User: The target is the restriction endonuclease type IV Mrr domain-containing protein from Enterococcus.

Target sequence: MNELLTENEVVEIMMSYLNSQGYTIERYATTTQTGIDIEAFKNGNKICIEAKGATSSMKDSARYGKPFNDNQVKNHIGKAVVAALKVLNQECKDTISAIALPNNATHKKQINEIQTPLKQLGIKVFLVSKDNVLDYF

Starting nanobody, numbered sequentially: EVQLVESGGGLVQAGGSLRLSCAASGFTFSSSGFGWYRQAPGKQRVVVASISRLGFAQYPDSVKGRFTISRDNAKNTVYLQMNSLKPEDTAVYYCAKHEFYDRKVKEHWGQGTQVTVSS

Modelled complex:
């Protein structure tokens, strides 16, 4: 069974990953806050990341500890894509817009279905597990 | 006052191991992330390990599989276990605190500890 990461855990792992790659984190958000989840800088180059989890971050949620189903994952990816597009529209040309998703079969399958247009737009995708971040495309 | 004190450096043969420690004080340890950085003579300081507030560890490819960062919240200490050491790992190693302010992260640094790996 793949790891069930919450969105807050994906954010924490991504921040640690970015630090390990030489970025300085400027801003981050939790699931209870609006706006892009992570903003970071390396040598003047900005990256903005929208993160999604595989299970609820709310401990008292009925779905806490249970994986999101296919329709929920589709909706989460759709929201992430809209957020990533807004970054491209609102930020300087050199800003990297990215989406961070749990590294599991459901998220991977669905992101693969839109891989070509995301790559063409320059939207990066990371696949996240507890001990690894894959720079997927 | 935030204090980070590195220890555990020294001379070791290639292929050997060392464990660095970073004793932290002057702040709430459990609310911070940490990193280990190194600076070789004539080079810029670079990251070699990062650990989140929740204990998620990440590494650059150059040390992945050989170095392990860990934290002990009860002892307010961050560790770097370095295995399979190479002469290229010779550097001053620094512990850094990644502090979060109003959704921002700020770094504080220790004084460093020398690691020398001989052939």
């Amino acid at each position: 069974m793949n790891e069930l990461l919450t969105e807050n855990e994906v954010v924490e792992i991504m921040m640690s990953y970015l630090n390990s790659q030489g970025y300085t984190i400027e801003r981050y958000a939790t699931t209870t806050q609006t706006g892009i989840d992570i903003e970071a800088f390396k040598n003047g180059n900005k990256i903005c990341i929208e993160a999604k989890g595989a299970t609820s971050s709310m401990k008292d949620s009925a779905r806490y500890g249970k994986p999101f189903n296919d329709n929920q994952v589709k909706n989460h990816i759709g929201k992430a894509v809209v957020a990533a597009l807004k970054v491209l529209n609102q930020e300087c040309k050199d800003t990297i817009s990215a989406i961070a998703l749990p590294n599991n079969a459901t998220h991977k399958k669905q992101i693969n279905e839109i891989q070509t247009p995301l790559k063409q737009l320059g939207i990066k995708v990371f696949l996240v597990s507890k001990d690894n971040v894959l720079d997927y495309f | 006052e935030v204090q980070l004190v590195e220890s555990g450096g020294g001379l070791v043969q290639a292929g050997g191991s060392l464990r660095l420690s970073c004793a932290a004080s002057g702040f709430t340890f459990s609310s911070s992330g940490f990193g280990w950085y190194r600076q070789a003579p004539g080079k810029q300081r670079v990251v070699v390990a990062s650990i989140s507030r929740l204990g998620f560890a990440q590494y650059p490819d150059s040390v992945k599989g050989r170095f392990t960062i860990s934290r002990d919240n009860a002892k307010n200490t961050v560790y770097l276990q370095m295995n399979s050491l190479k002469p290229e790992d010779t550097a001053v190693y620094y512990c850094a605190k990644h502090e979060f302010y109003d959704r921002k992260v700020k770094e504080h640094w220790g004084q460093g500890t020398q690691v020398t790996v001989s052939s």

All structures and binding effects here are a model's predictions, presumably reasonable but not measured.

Should the binder's Lys104→Met mutant be considered a downgrade from the starting design?

Reply: Yes, a predicted downgrade. This CDR3 change removes a positive charge, but neither design is placed reliably on the target, so contacts cannot explain it. The start remains the running best.

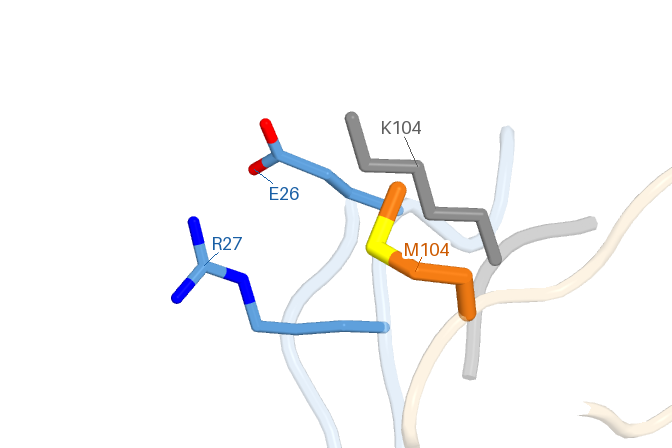
Lys104→Met near target Glu26 and Arg27, with the old side chain gray, the new one orange and target residues blue. Here and below, any dashes link polar atoms that lie close in one sampled model; the text goes by what most predictions agree on, which may be fewer bonds.

User: What would you anticipate from Gln58→Ala?

Reply: A large predicted improvement. The binder now takes a definite position, with Ala58 in CDR2 grazing Ser16, Tyr17 and Ser20 on a target helix. A methyl group plausibly fits where the longer glutamine crowds that helix. This becomes the running best.

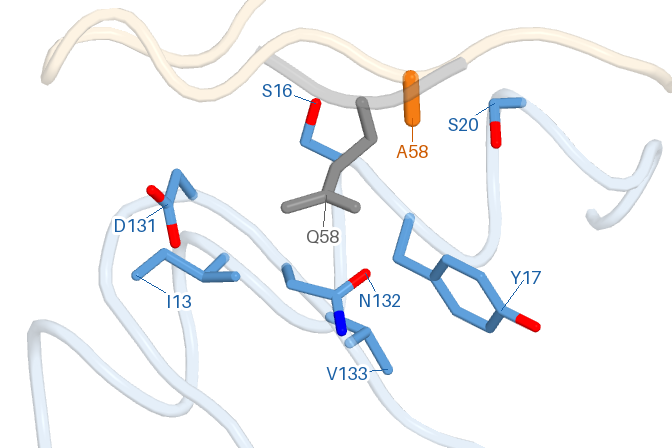
Gln58→Ala beside target Ser16, Tyr17 and Ser20.

User: Relative to the running best, is Ala58→His + Lys104→Phe tighter or looser?

Reply: Much looser, as modelled. Ala58's light helix contact and Lys104's brush with target Glu26 and Tyr28 give way to an uncertain placement. Crowding at binder position 58 would fit, though either change could be responsible. Both are dropped.

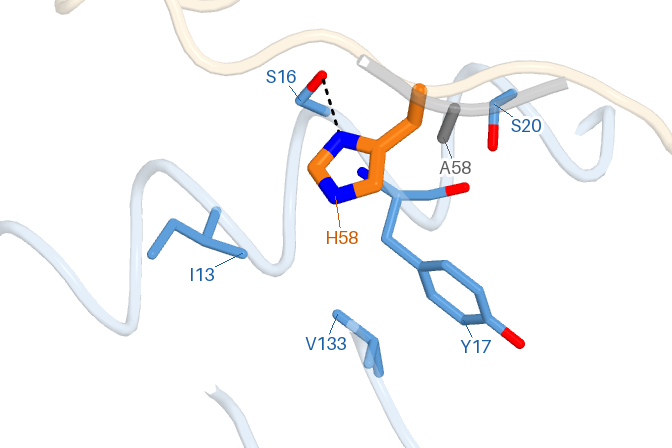
Ala58→His beside target Ser16, Tyr17 and Ser20.

User: Pick the word for binding with Phe56→Leu + Phe100→Trp + Lys104→Trp: stronger or weaker?

Reply: Weaker, by a wide predicted margin. Binder Phe56 rests against target Ile13, Ser16, Tyr17 and Asp131 through Val133. Binder Phe100 lies against target Met15 and Tyr28, and its backbone hydrogen-bonds to that tyrosine. Reshaping both, along with the lightly engaged Lys104, leaves no dependable complex, perhaps because the phenyl rings fit closely. The running best stands.

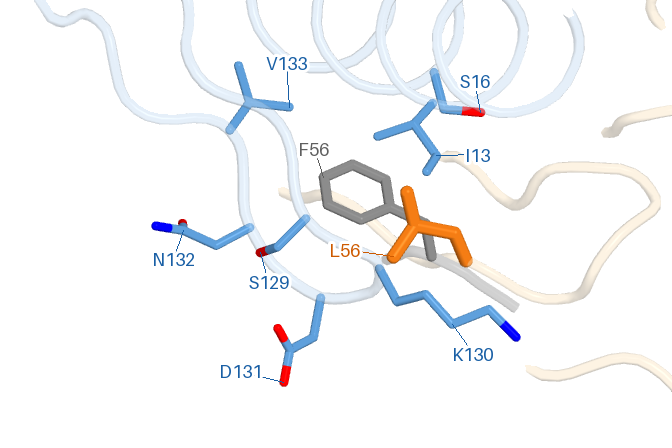
Phe56→Leu among target Ile13, Ser16 and Ser129 through Val133.

User: Would you expect Tyr101→Arg to loosen the binder's hold?

Reply: No, it is predicted to tighten it. Tyr101 in CDR3 only skims target Tyr28, whereas Arg101 hydrogen-bonds to it through its own backbone. The benefit may therefore come from how the loop sits rather than from charge pairing. Arg101 is carried forward.

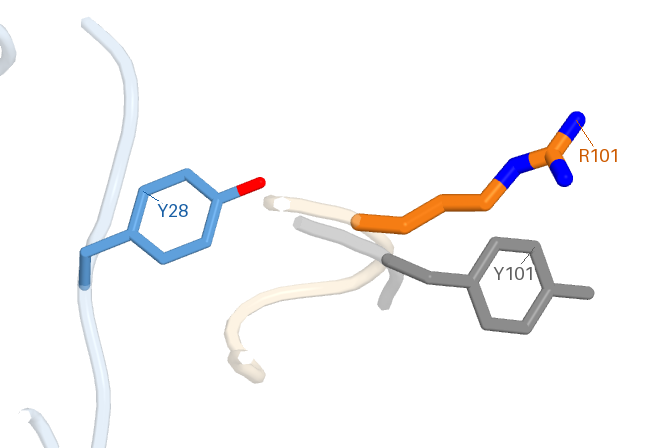
Tyr101→Arg next to target Tyr28.

User: Briefly: Ser50→Arg and binding?

Reply: It severely impairs predicted binding. Ser50 in CDR2 hydrogen-bonds to the side chain and backbone of target Ser16 and nestles against Ser20. Arginine is probably too long for such close quarters, and the mutant finds no clear placement. Ser50 stays.

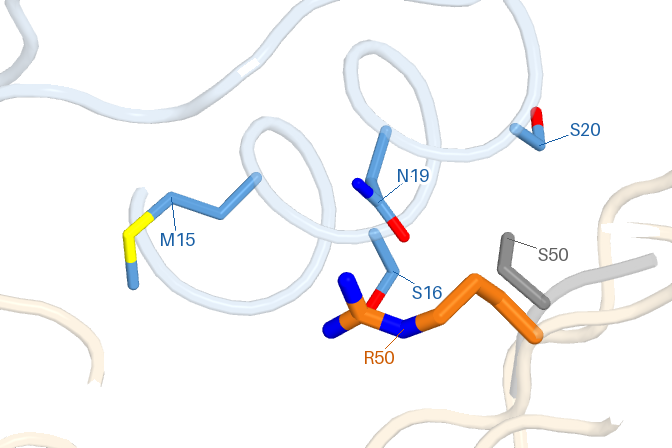
Ser50→Arg facing target Ser16, Asn19 and Ser20.

User: Is Arg53→Pro + Leu54→Gly + Arg103→Gly a downgrade from the running best?

Reply: No, a predicted upgrade. In CDR2, Arg53's salt bridge to target Glu12 becomes proline packing. Leu54's contact with target Glu9 gives way to a hydrogen bond from the Gly54 backbone to Glu12. In CDR3, Gly103 loses arginine's contacts with target Gln33 and Thr34 but keeps the backbone-to-backbone bond with Tyr28. Binder Ser52 and Val105 also gain contact with target Glu12 and Tyr28, respectively. Smaller residues may let both loops settle closer, though no single change can be credited. All three are kept.

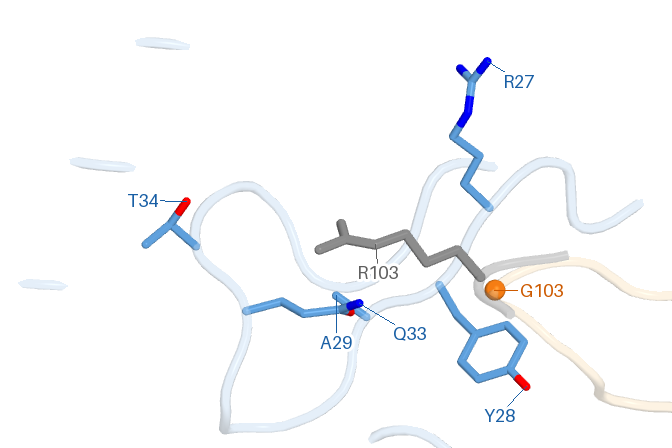
Arg103→Gly near target Tyr28, Gln33 and Thr34.

User: If you tried Phe100→His, what outcome would you anticipate?

Reply: A steep predicted decline. Phenylalanine covers target Met15 and Tyr28, while histidine leaves the binder without a settled position. This lone change suggests that a smaller, more polar ring suits that greasy patch poorly. Phe100 stays.

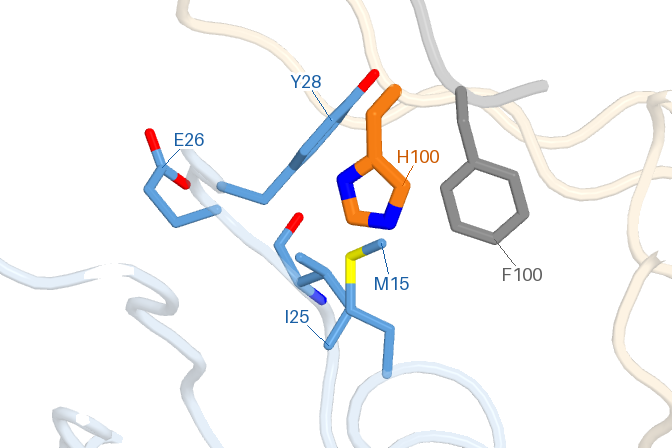
Phe100→His, laid onto the earlier design's pose, near target Met15 and Tyr28.

User: Is Ser52→Thr + Gly103→Asn a tighter or looser binder than the running best?

Reply: Far looser in the prediction. Thr52 still touches target Glu12, and Asn103 keeps the backbone pairing with target Tyr28 while adding hydrogen bonds to that backbone and to Gln33. However, binder Ser50 loses its hydrogen bond to target Asn19 and its contact with Ser20. The extra bulk may shift the binder on the helix, outweighing the new bonds. Neither change is kept.

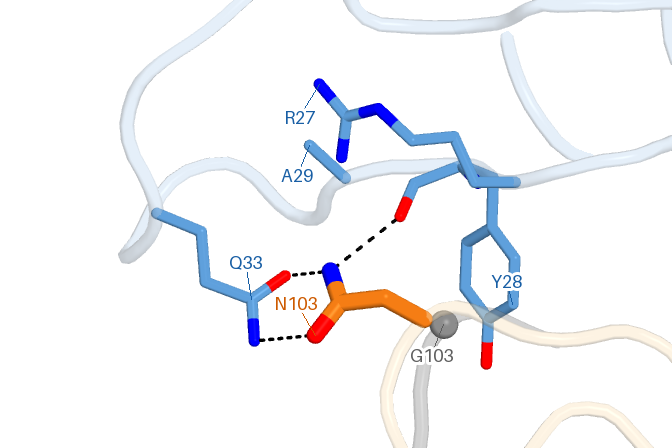
Gly103→Asn beside target Tyr28 and Gln33.

User: Stronger or weaker with Phe100→Glu + Asp102→Glu + Gly103→Met?

Reply: Much weaker, as computed. All three original residues meet target Tyr28: Phe100 by packing, Asp102 faintly and Gly103 through its backbone. The mutant has no trustworthy placement. Putting a charge against target Met15 and Tyr28 is a plausible cause, though it is not isolated. The running best holds.

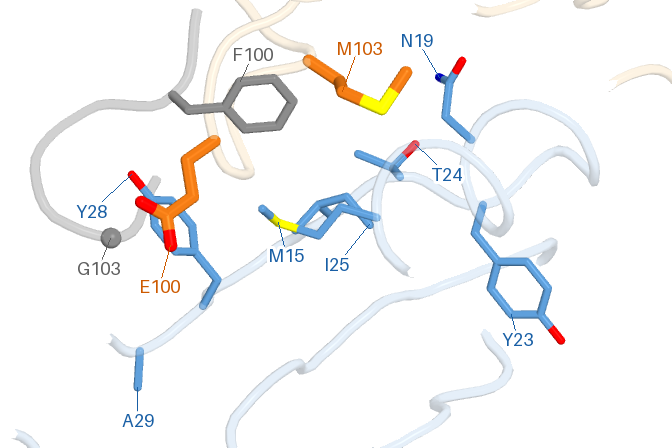
Phe100→Glu + Gly103→Met, laid onto the earlier design's pose, near target Met15, Ile25 and Tyr28.

User: Would Gly54→Arg + Tyr59→Ile + Phe100→Gly loosen the hold?

Reply: Yes, the modelled hold loosens greatly. The backbones of binder Gly54 and Tyr59 bond to target Glu12 and Gln21, respectively, and Phe100 supplies a ring that glycine lacks. With all three replaced, the arrangement becomes uncertain. Losing the ring may be enough, but the effects cannot be separated. None is retained.

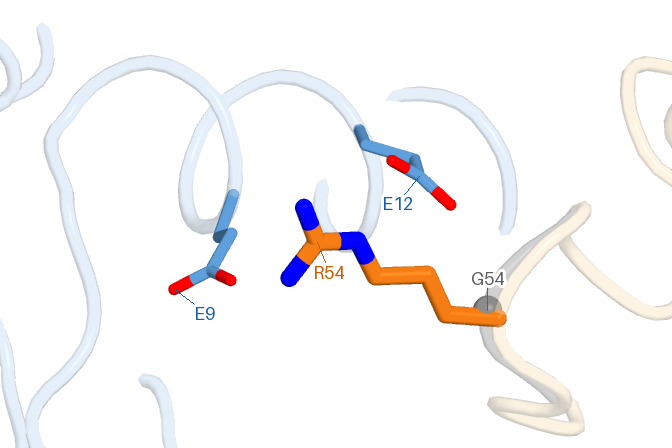
Gly54→Arg, laid onto the earlier design's pose, near target Glu9 and Glu12.

User: Briefly: Phe100→Leu + Gly103→His + Glu107→Asp and binding?

Reply: Predicted binding is badly impaired, and no convincing complex forms. Leucine may cover target Met15 and Tyr28 less well than a flat ring, and histidine may disturb Gly103's backbone pairing. Binder Glu107 only brushes target Asn19, making it a less obvious suspect. The running best is unchanged.

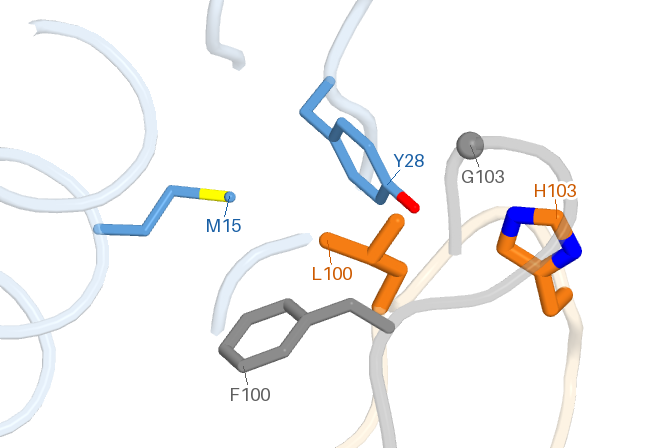
Phe100→Leu + Gly103→His, laid onto the earlier design's pose, near target Met15 and Tyr28.

User: Should Phe56→Tyr + Lys106→Tyr count as a downgrade?

Reply: No, a computed upgrade. Tyr56 meets the same target residues as phenylalanine, neither residue at binder position 106 makes a lasting contact, and binder Ser50 loses a hydrogen bond to target Ser16. The contacts do not explain the gain. Both changes join the running best.

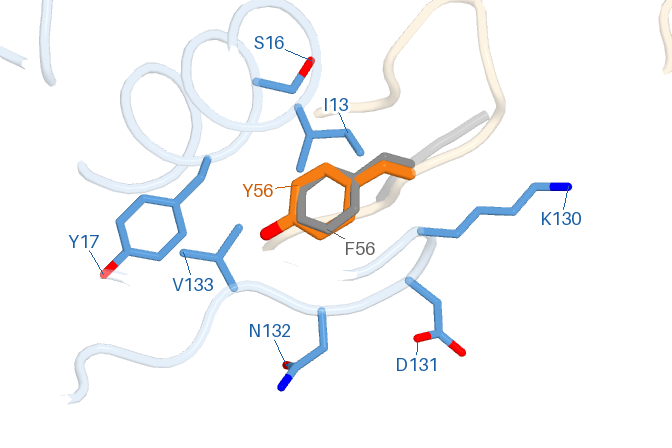
Phe56→Tyr among target Ile13, Ser16, Tyr17 and Lys130 through Val133.

User: What outcome would you anticipate for Phe34→Tyr?

Reply: Essentially no change in predicted binding. Neither ring at this CDR1 position consistently reaches the target. Binder Ser50 regains its bond to target Ser16 while binder Gly54 loses its bond to target Glu12, possibly an even trade. Phe34 stays.

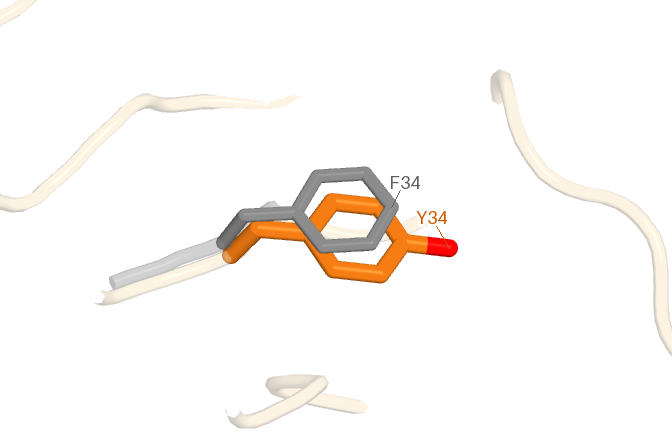
Phe34→Tyr, with no target residue close enough to be drawn.

User: Is Pro53→Leu tighter or looser than the running best?

Reply: Much looser, by prediction. Proline sits against target Glu12, whereas the leucine mutant cannot be placed with confidence. Proline's constrained backbone may help shape CDR2 for this surface. Pro53 is retained.

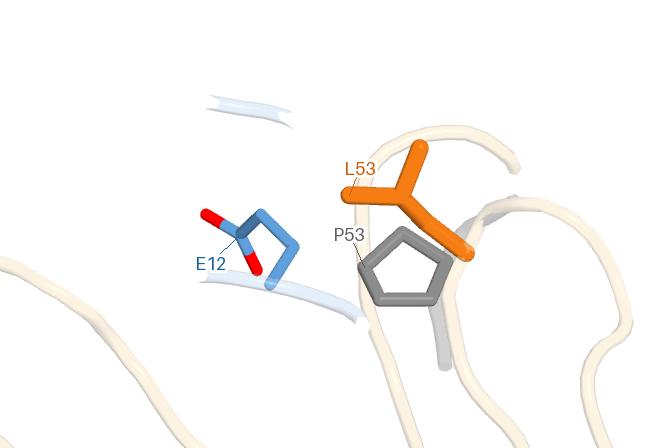
Pro53→Leu beside target Glu12.

User: Which design is best overall?

Reply: The one carrying Arg53→Pro + Leu54→Gly + Phe56→Tyr + Gln58→Ala + Tyr101→Arg + Arg103→Gly + Lys106→Tyr. It is predicted to bind far better than the start, with a confidently modelled interface.

Its sequence: EVQLVESGGGLVQAGGSLRLSCAASGFTFSSSGFGWYRQAPGKQRVVVASISPGGYAAYPDSVKGRFTISRDNAKNTVYLQMNSLKPEDTAVYYCAKHEFRDGKVYEHWGQGTQVTVSS

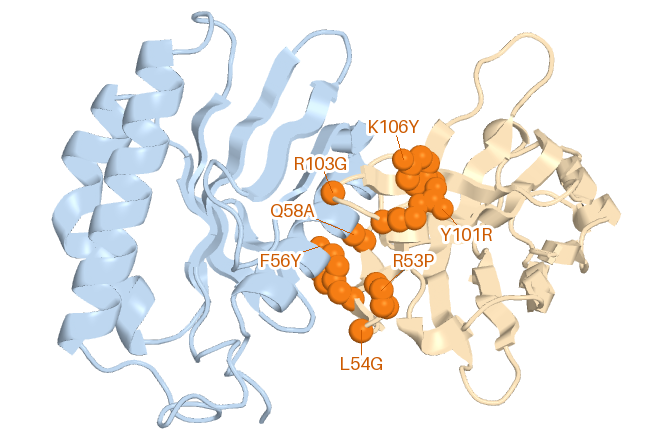
The final complex, with the target pale blue, the binder pale orange and side chains that differ from the start as orange spheres.

User: What does this target want from a binder?

Reply: The predictions favor two aromatic anchors: tyrosine or phenylalanine at binder position 56, between the target helix and Asp131 through Val133, and phenylalanine at 100, against target Met15 and Tyr28. Facing the helix, they favor small residues, namely Ala58 and the hydrogen-bonding Ser50. The binder's framework adds a hydrogen bond from Tyr37 to target Asn19 and packing from Val47 against target Ser20.

They also favor loops whose backbones approach closely. Binder Pro53 and Gly54 meet target Glu12, binder Tyr59 bonds to target Gln21, and binder Arg101 and Gly103 bond to target Tyr28. Alongside, binder Lys104 bonds to the backbone of target Glu26, and binder Val105 rests on target Ile25 and Tyr28.

The predictions argue against a long side chain at binder position 50, leucine at 53 and replacing Phe100. Added bulk at 58 or 103 also looks risky, though that evidence rests partly or wholly on combined changes.